Replacements in an antibody against integrase

Our target is an integrase, or possibly a single domain of one. The site is a patch of beta strands and an adjoining loop, offering hydrophobic side chains, charged groups and exposed backbone. The binder is an antibody Fv, with residues numbered sequentially along each chain.

Here is the target: MQPLPEVGDLVRDTATGRVGFYVRSVSGRFLIRAVHGGAEWEAEPVDVQPATPLHELRARTAEINARSRRGLGG

And here is the starting antibody: VH: QVQLVQSGAEVKKPGSSVKVSCKASGYTFAYYAIHWVRQAPGQGLEWMGEILAILDLTHYNQRFKGRVTITADESTSTAYMELSSLRSEDTAVYYCARPLQPVNTYFAIWGQGTLVTVSS VL: DIVMTQTPLSLSVTPGQPASISCRSSQSLLHLSGSDDLHWYLQKPGQSPQLLIYEASNRASGVPDRFSGSGSGTDFTLKISRVEAEDVGVYYCMQHFESPATFGQGTKLEIK

This is the structural model for those sequences.
Amino acid sequence: MQPLPEVGDLVRDTATGRVGFYVRSVSGRFLIRAVHGGAEWEAEPVDVQPATPLHELRARTAEINARSRRGLGG
Amino acid sequence: QVQLVQSGAEVKKPGSSVKVSCKASGYTFAYYAIHWVRQAPGQGLEWMGEILAILDLTHYNQRFKGRVTITADESTSTAYMELSSLRSEDTAVYYCARPLQPVNTYFAIWGQGTLVTVSS
Amino acid sequence: DIVMTQTPLSLSVTPGQPASISCRSSQSLLHLSGSDDLHWYLQKPGQSPQLLIYEASNRASGVPDRFSGSGSGTDFTLKISRVEAEDVGVYYCMQHFESPATFGQGTKLEIK
């Protein structure tokens, strides 16, 4: 059994490849809200993965490295 | 303290472009969508579009059909809205806003507004 | 696009009296989660809009309890139990059930 996401967590539904915000659990499924608009869909818990910390870390690391190579960082 | 501070008023000629900035502070900028809403003098509110910086995702009101471009610079925590091919009907106050929480669809925090005047 | 219709468009109220504003949507705003994607804003003269009510019935932080929201689906109401001078401005309902977000035409509240 996977631990529940927290409300507002950015998650990926691996069954469809969609990313959205976790809303809550209902009848053993997760409700996820689209990142634009308000559309909601159900996903199986087993298909839901965290989307935010790794993506942000990769993006931040790449930006820092690029700035260091160009000598533009402070 | 969460704030959205916008760039100053602008006067533009028809056919030109305007780029309004919205600088965020007091929170993790990339996680919250920034929305743009405008208000013509004496009229109601009109949603223009949004950006979610962490995913580099934008979504536009099709009413503006390619005239609006919304961008964000995470390093400065600043969102931008550029409106091109300006017409007199684009004279309005332009607001940026964000939800209270990332998942919310309503706008809890608003910038102070930027008056853009388009006149010959 | 979802059309939001407010009535009345103008309201003149004696201080201390109640006021009621209706908002109707061209389609249901009720999410699978059970919340309605209907929100109310007040724009006081010369100011940015401010959130009053979110998800049909929840008061935003700092909003006095004389403001209440009700309704579900397509019909929503904002009530002010006792209007005060500081309540003057234009009230807007908004949906963000789907993009584009759309607002009602606004209801101007004045003190008579």

At the start, the heavy chain rests against target Phe21, Val35 and His36 and hydrogen-bonds to target Arg33, while the light chain engages target Arg24, Leu31, Gly38 and Glu40. Every structure and change in binding here is computed, and none is measured. We compare each mutant with the current lead, initially this starting antibody.

We first take heavy-chain glutamate 50 to aspartate, and the predicted effect on binding is neutral. Glutamate lies against target His36, whereas the shorter aspartate hydrogen-bonds to it. Meanwhile, light-chain Leu32 loses its contact with target Leu31 and its backbone bond to target Glu40. Gain and loss may cancel, and glutamate stays.

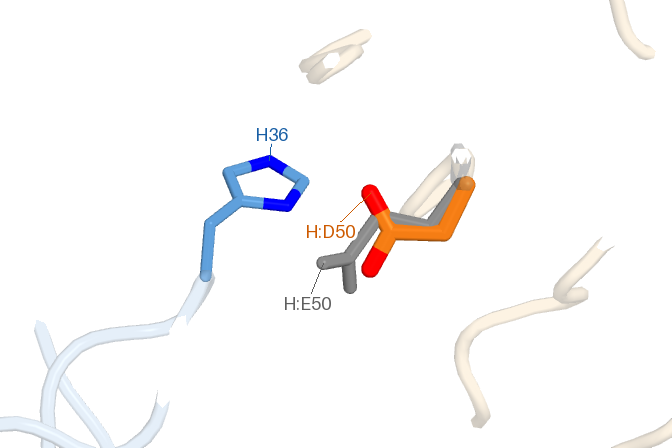
Heavy-chain glutamate 50 to aspartate beside target His36, with the old binder laid onto the new pose, the old side chain gray, the new one orange and the target blue. The close-ups each come from a single predicted structure, whose polar contacts are dashed; the text follows the consensus of the predictions, so the two can differ.

Heavy-chain threonine 28 to lysine is set against the current lead, and its predicted binding is equivalent. Neither residue makes a lasting contact with the target, so the added charge probably has little to act on. We keep threonine.

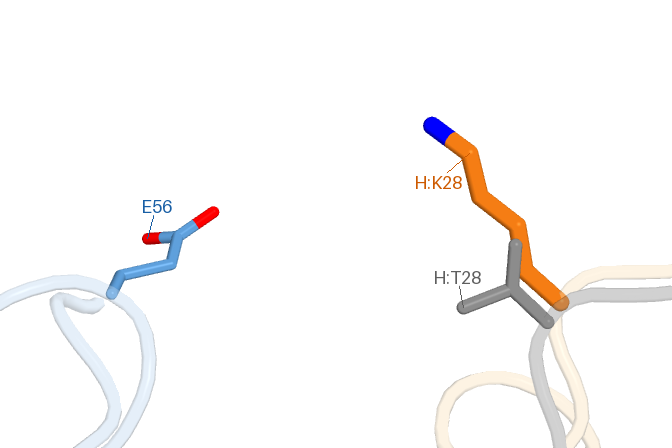
Heavy-chain threonine 28 to lysine, shown with target Glu56.

Now light-chain leucine 32 to tryptophan: we drop it, as it is predicted to bind far worse. Leucine nestles against target Leu31 and Glu40, with its backbone bonded to the glutamate. The mutant cannot be placed reliably on the target. Its double ring may be too bulky, though we have no trustworthy contacts to confirm that.

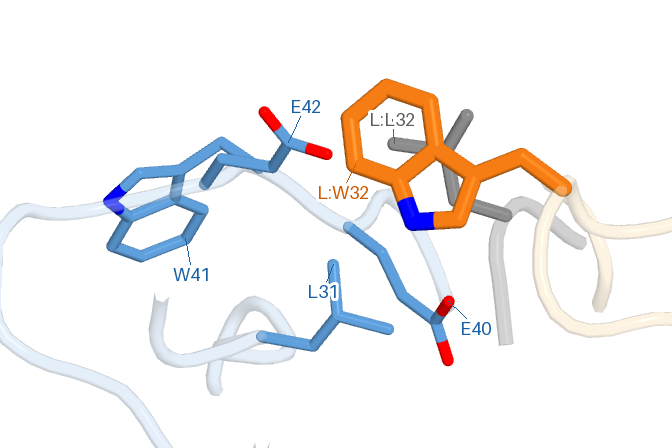
Light-chain leucine 32 to tryptophan, laid onto the earlier pose, with target Leu31, Glu40, Trp41 and Glu42.

For light-chain leucine 32 to asparagine, the computed call is unfavorable. Again the binding arrangement is uncertain. Asparagine is close to leucine in size but polar, which suggests that the surface formed by target Leu31 and the stem of Glu40 prefers a hydrophobic partner. Leucine stays.

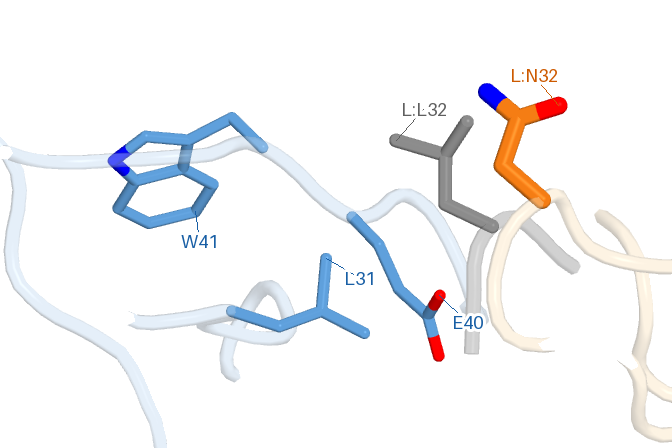
Light-chain leucine 32 to asparagine, with target Leu31, Glu40 and Trp41.

Heavy-chain histidine 59 to aspartate is compared next, and its modelled binding is about the same. Both side chains lean on target His36, although the antibody shifts and heavy-chain Val103 loses touch with target Gly8. The contact apparently does not require a ring, but with nothing gained we retain histidine.

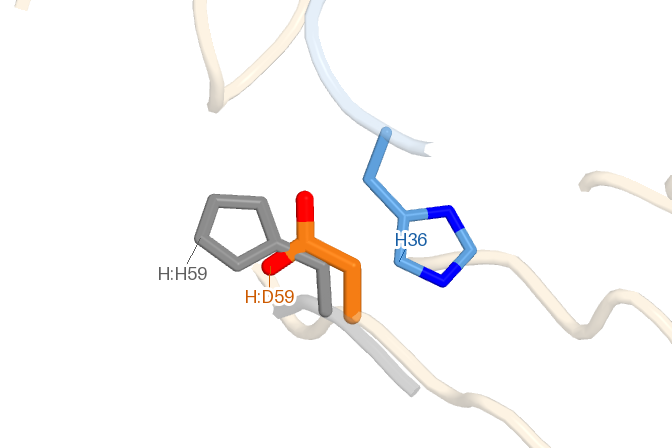
Heavy-chain histidine 59 to aspartate, beside target His36.

Heavy-chain alanine 33 to asparagine is a keeper, predicted to bind better. Alanine has no persistent contact, while asparagine hydrogen-bonds to the backbone of target Val35 and to target His36. The backbone of heavy-chain Leu57 also gains a bond to that histidine. An amide can both donate and accept hydrogen bonds, which plausibly suits this loop's exposed polar groups. This mutant becomes the current lead.

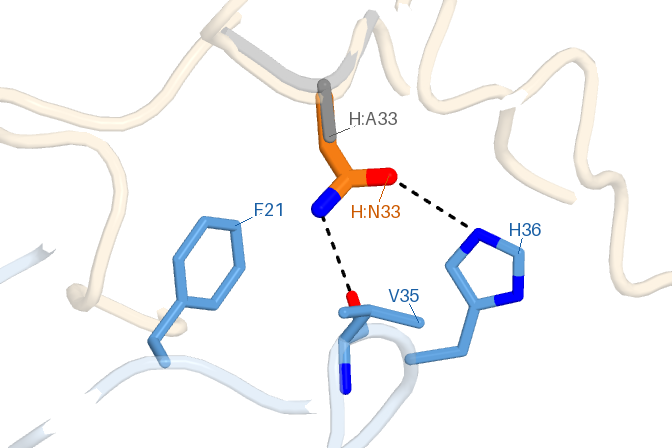
Heavy-chain alanine 33 to asparagine, with the old binder laid onto the new pose, near target Phe21, Val35 and His36.

We evaluate light-chain serine 33 to leucine, and the prediction is unfavorable. Serine bonds through its backbone to target Arg24 and Glu40, and through its hydroxyl to that same glutamate. Leucine trades those bonds for packing against target Arg24, Val26 and Leu31, and neighboring light-chain Leu32 loses contacts too. The new packing seems a poor substitute for the polar network, so serine stays.

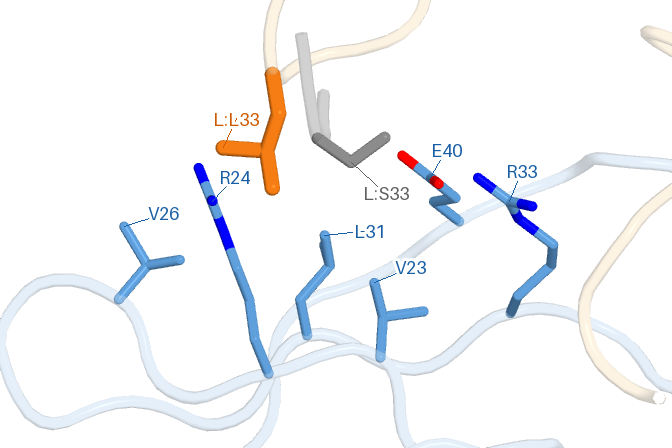
Light-chain serine 33 to leucine, with target Arg24, Val26, Leu31 and Glu40 among the residues drawn.

The next mutant combines heavy-chain threonine 105 to leucine with light-chain glycine 34 to glutamine, and its computed binding is better. Threonine only grazes the target, whereas leucine, in the third heavy-chain binding loop, settles against target Arg33 and Gly38. The glutamine brushes target Arg24, where glycine had no stable contact, and light-chain His96 loses its packing against target Gly37. Leucine may fill space better, but we cannot divide the credit. Both replacements enter the current lead.

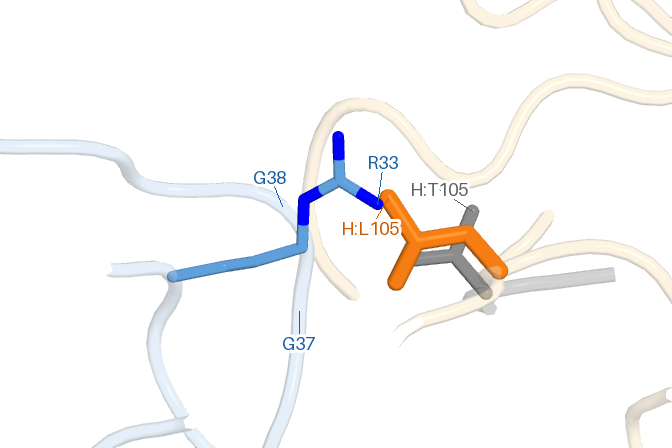
Heavy-chain threonine 105 to leucine, with target Arg33, Gly37 and Gly38.

Heavy-chain leucine 57 to serine: we keep it, with binding expected to improve. In the current lead, leucine only skims target Val35 and His36. Serine sits against that histidine and bonds to it through both backbone and hydroxyl. Heavy-chain Glu50 gains a bond to it too, while heavy-chain Leu55 and Leu105 pick up target Val35 and Gly37, respectively. A small polar residue may let the surfaces close together.

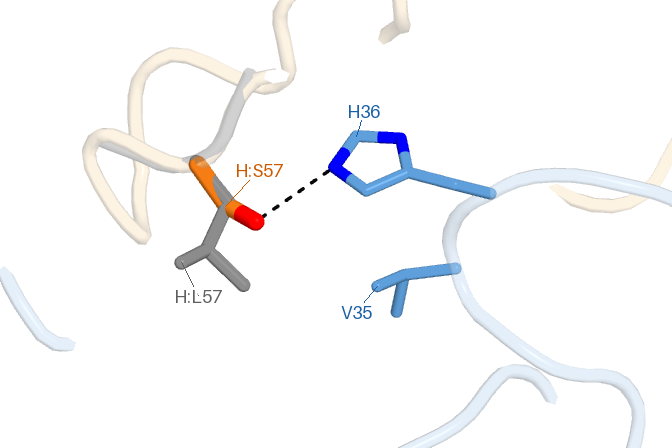
Heavy-chain leucine 57 to serine, beside target Val35 and His36.

For light-chain leucine 32 to aspartate, the predicted effect is strongly unfavorable. Leucine's packing and backbone bond both involve target Glu40, so the replacement would put two negative charges side by side. Repulsion could compound the loss of hydrophobic surface, although the mutant yields no dependable structure. We keep leucine.

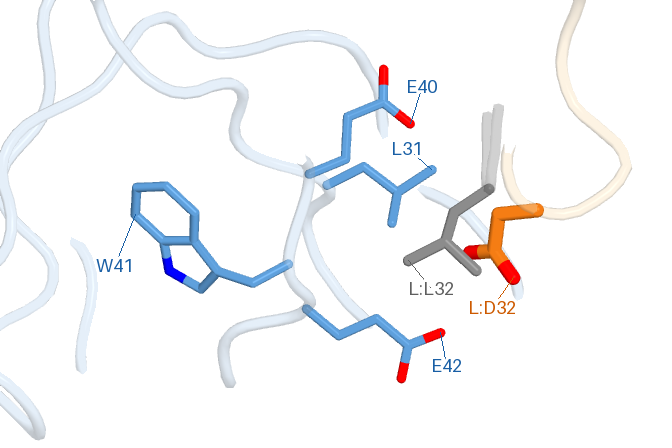
Light-chain leucine 32 to aspartate, laid onto the earlier pose, with target Leu31, Glu40, Trp41 and Glu42.

Light-chain serine 33 to lysine is weighed against the current lead, and its modelled binding is far worse. You might expect a salt bridge to target Glu40, but lysine finds no steady partner and serine's bonds disappear. The antibody shifts, and light-chain His31 and Leu32 lose their hydrogen bonds to the target. As with leucine here, the larger side chain probably cannot fit the network. Serine remains.

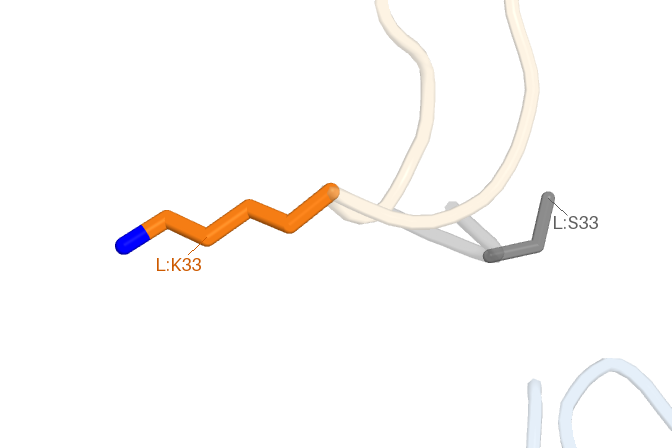
Light-chain serine 33 to lysine, with the old binder laid onto the new pose and no target residue close enough to draw.

Heavy-chain isoleucine 51 to aspartate comes paired with light-chain leucine 32 to phenylalanine: we drop both, as predicted binding is far worse. Beforehand, the isoleucine scarcely reaches target His36 and the leucine holds target Glu40. Afterward, the complex cannot be modelled with confidence. Phenylalanine may crowd the site, or aspartate may unsettle its own loop, and this pair cannot tell us which.

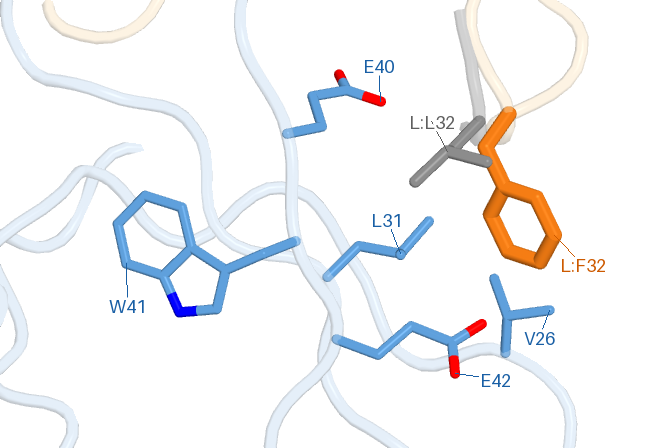
Light-chain leucine 32 to phenylalanine, laid onto the earlier pose, with target Val26, Leu31, Glu40, Trp41 and Glu42.

We evaluate light-chain histidine 96 to serine together with light-chain phenylalanine 97 to glutamine, and the computed call is unfavorable. Both original residues make backbone-to-backbone hydrogen bonds with target Gly38. Their replacements merely graze the loop, and heavy-chain Leu105 loses target Gly37, though light-chain Ser33 gains a bond to target Arg33. One or both original side chains may hold the backbone in position, and we retain both.

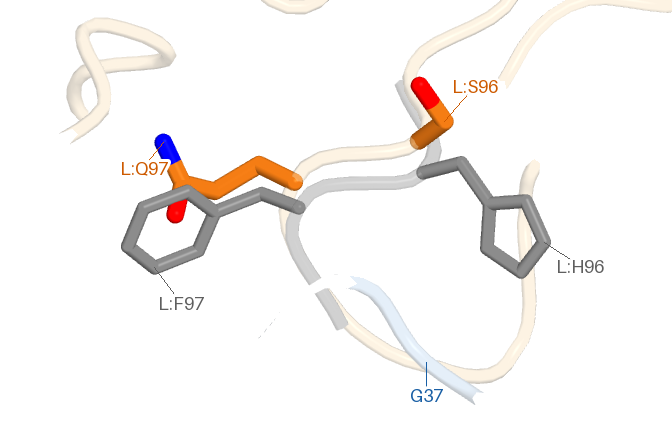
Light-chain histidine 96 to serine and phenylalanine 97 to glutamine, beside target Gly37.

Light-chain histidine 31 to threonine goes up against the current lead, and its predicted binding is equivalent. Histidine bonds to the backbone of target Gly38 and rests against both that residue and target Glu40. Threonine hardly touches the glutamate, but light-chain Leu32 regains target Leu31, which may compensate. Histidine stays.

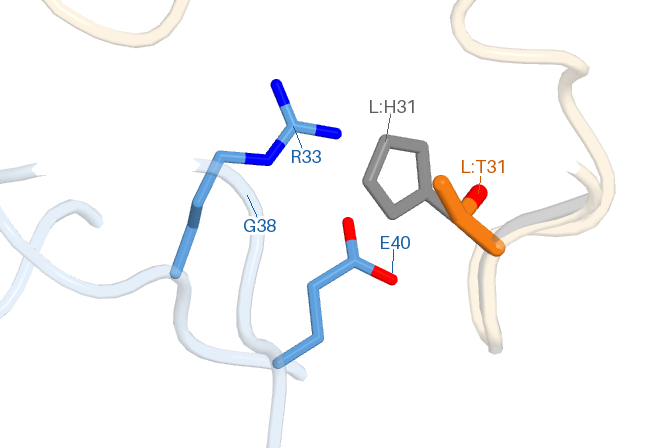
Light-chain histidine 31 to threonine, with target Arg33, Gly38 and Glu40.

Light-chain histidine 31 to tyrosine is one to drop, expected to bind far worse. Histidine's contacts with target Gly38 and Glu40 give way to an uncertain placement. Since the smaller threonine is tolerated, limited room is a reasonable inference.

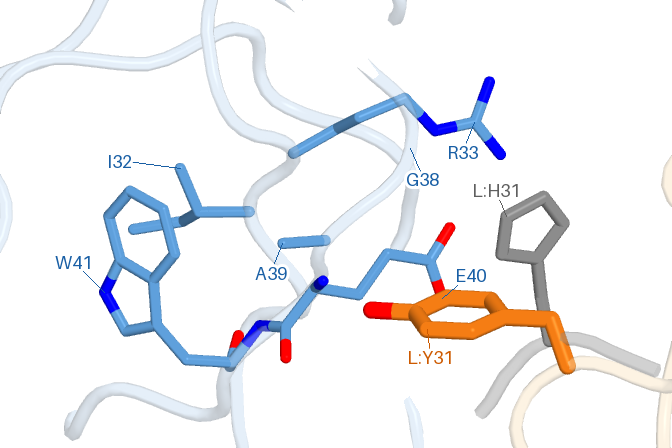
Light-chain histidine 31 to tyrosine, laid onto the earlier pose, with target residues including Arg33, Gly38 and Glu40.

For light-chain glutamine 34 to tyrosine, the prediction is neutral. Each makes only glancing contact with target Arg24, although light-chain Leu32 recovers its packing against target Leu31. This looks like a tolerant position at the rim, and we carry glutamine forward.

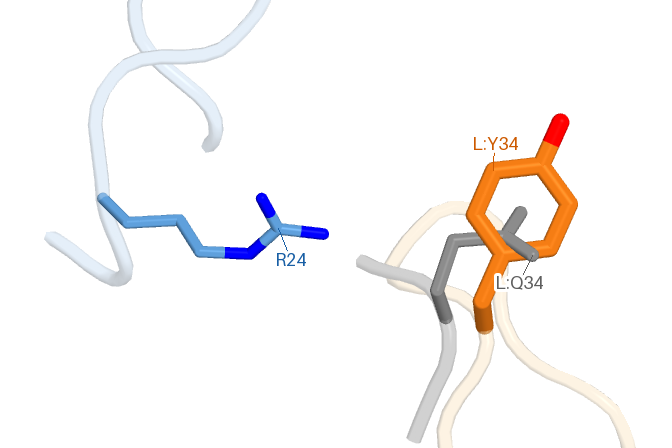
Light-chain glutamine 34 to tyrosine, beside target Arg24.

Heavy-chain aspartate 56 to asparagine is compared with the current lead, and its computed binding is about the same. Neither residue consistently reaches the target, which may be why removing the charge matters so little. Aspartate stays.

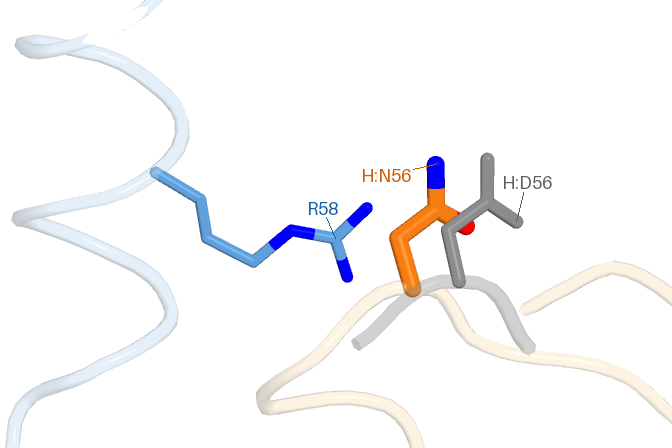
Heavy-chain aspartate 56 to asparagine, shown with target Arg58.

The best design of the series therefore carries heavy-chain Asn33, Ser57 and Leu105, along with light-chain Gln34. It is predicted to bind far better than the start, with moderate confidence in the modelled interface. That model also places heavy-chain Ile54 against target Leu54, and heavy-chain framework Glu74 in a salt bridge with target Arg58.

Here is its sequence: VH: QVQLVQSGAEVKKPGSSVKVSCKASGYTFAYYNIHWVRQAPGQGLEWMGEILAILDSTHYNQRFKGRVTITADESTSTAYMELSSLRSEDTAVYYCARPLQPVNLYFAIWGQGTLVTVSS VL: DIVMTQTPLSLSVTPGQPASISCRSSQSLLHLSQSDDLHWYLQKPGQSPQLLIYEASNRASGVPDRFSGSGSGTDFTLKISRVEAEDVGVYYCMQHFESPATFGQGTKLEIK

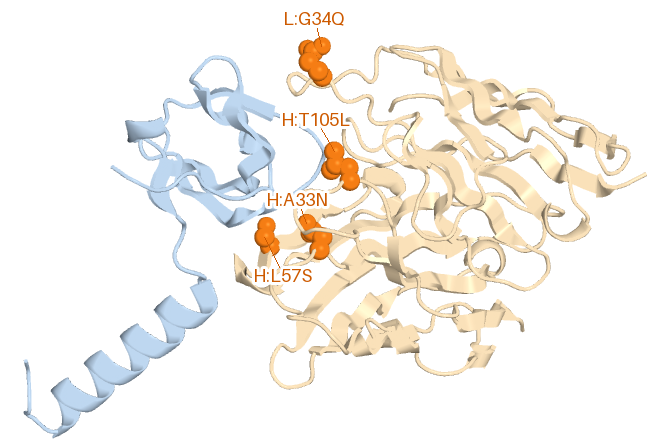
The whole final complex, with the target pale blue, the binder pale orange and the side chains that differ from the start as orange spheres.

So what does this target want? Around target His36, the predictions favor compact hydrogen-bonding side chains: asparagine at heavy-chain 33 and serine at heavy-chain 57. The favored model covers target Phe21 and Val35 with nonpolar heavy-chain Leu52, Leu55, Pro102 and Val103, though these are never varied. Heavy-chain Leu105, against target Arg33 and the glycine loop, is favored in company with light-chain Gln34.

On the light chain, the predictions favor a medium-sized aliphatic leucine at 32 and a small polar serine at 33, both facing target Glu40. They also favor keeping light-chain His96 and Phe97, whose backbones bond to target Gly38. What they steer us away from on that chain is tyrosine at 31, bulky aromatic, polar or acidic residues at 32, and longer side chains at 33.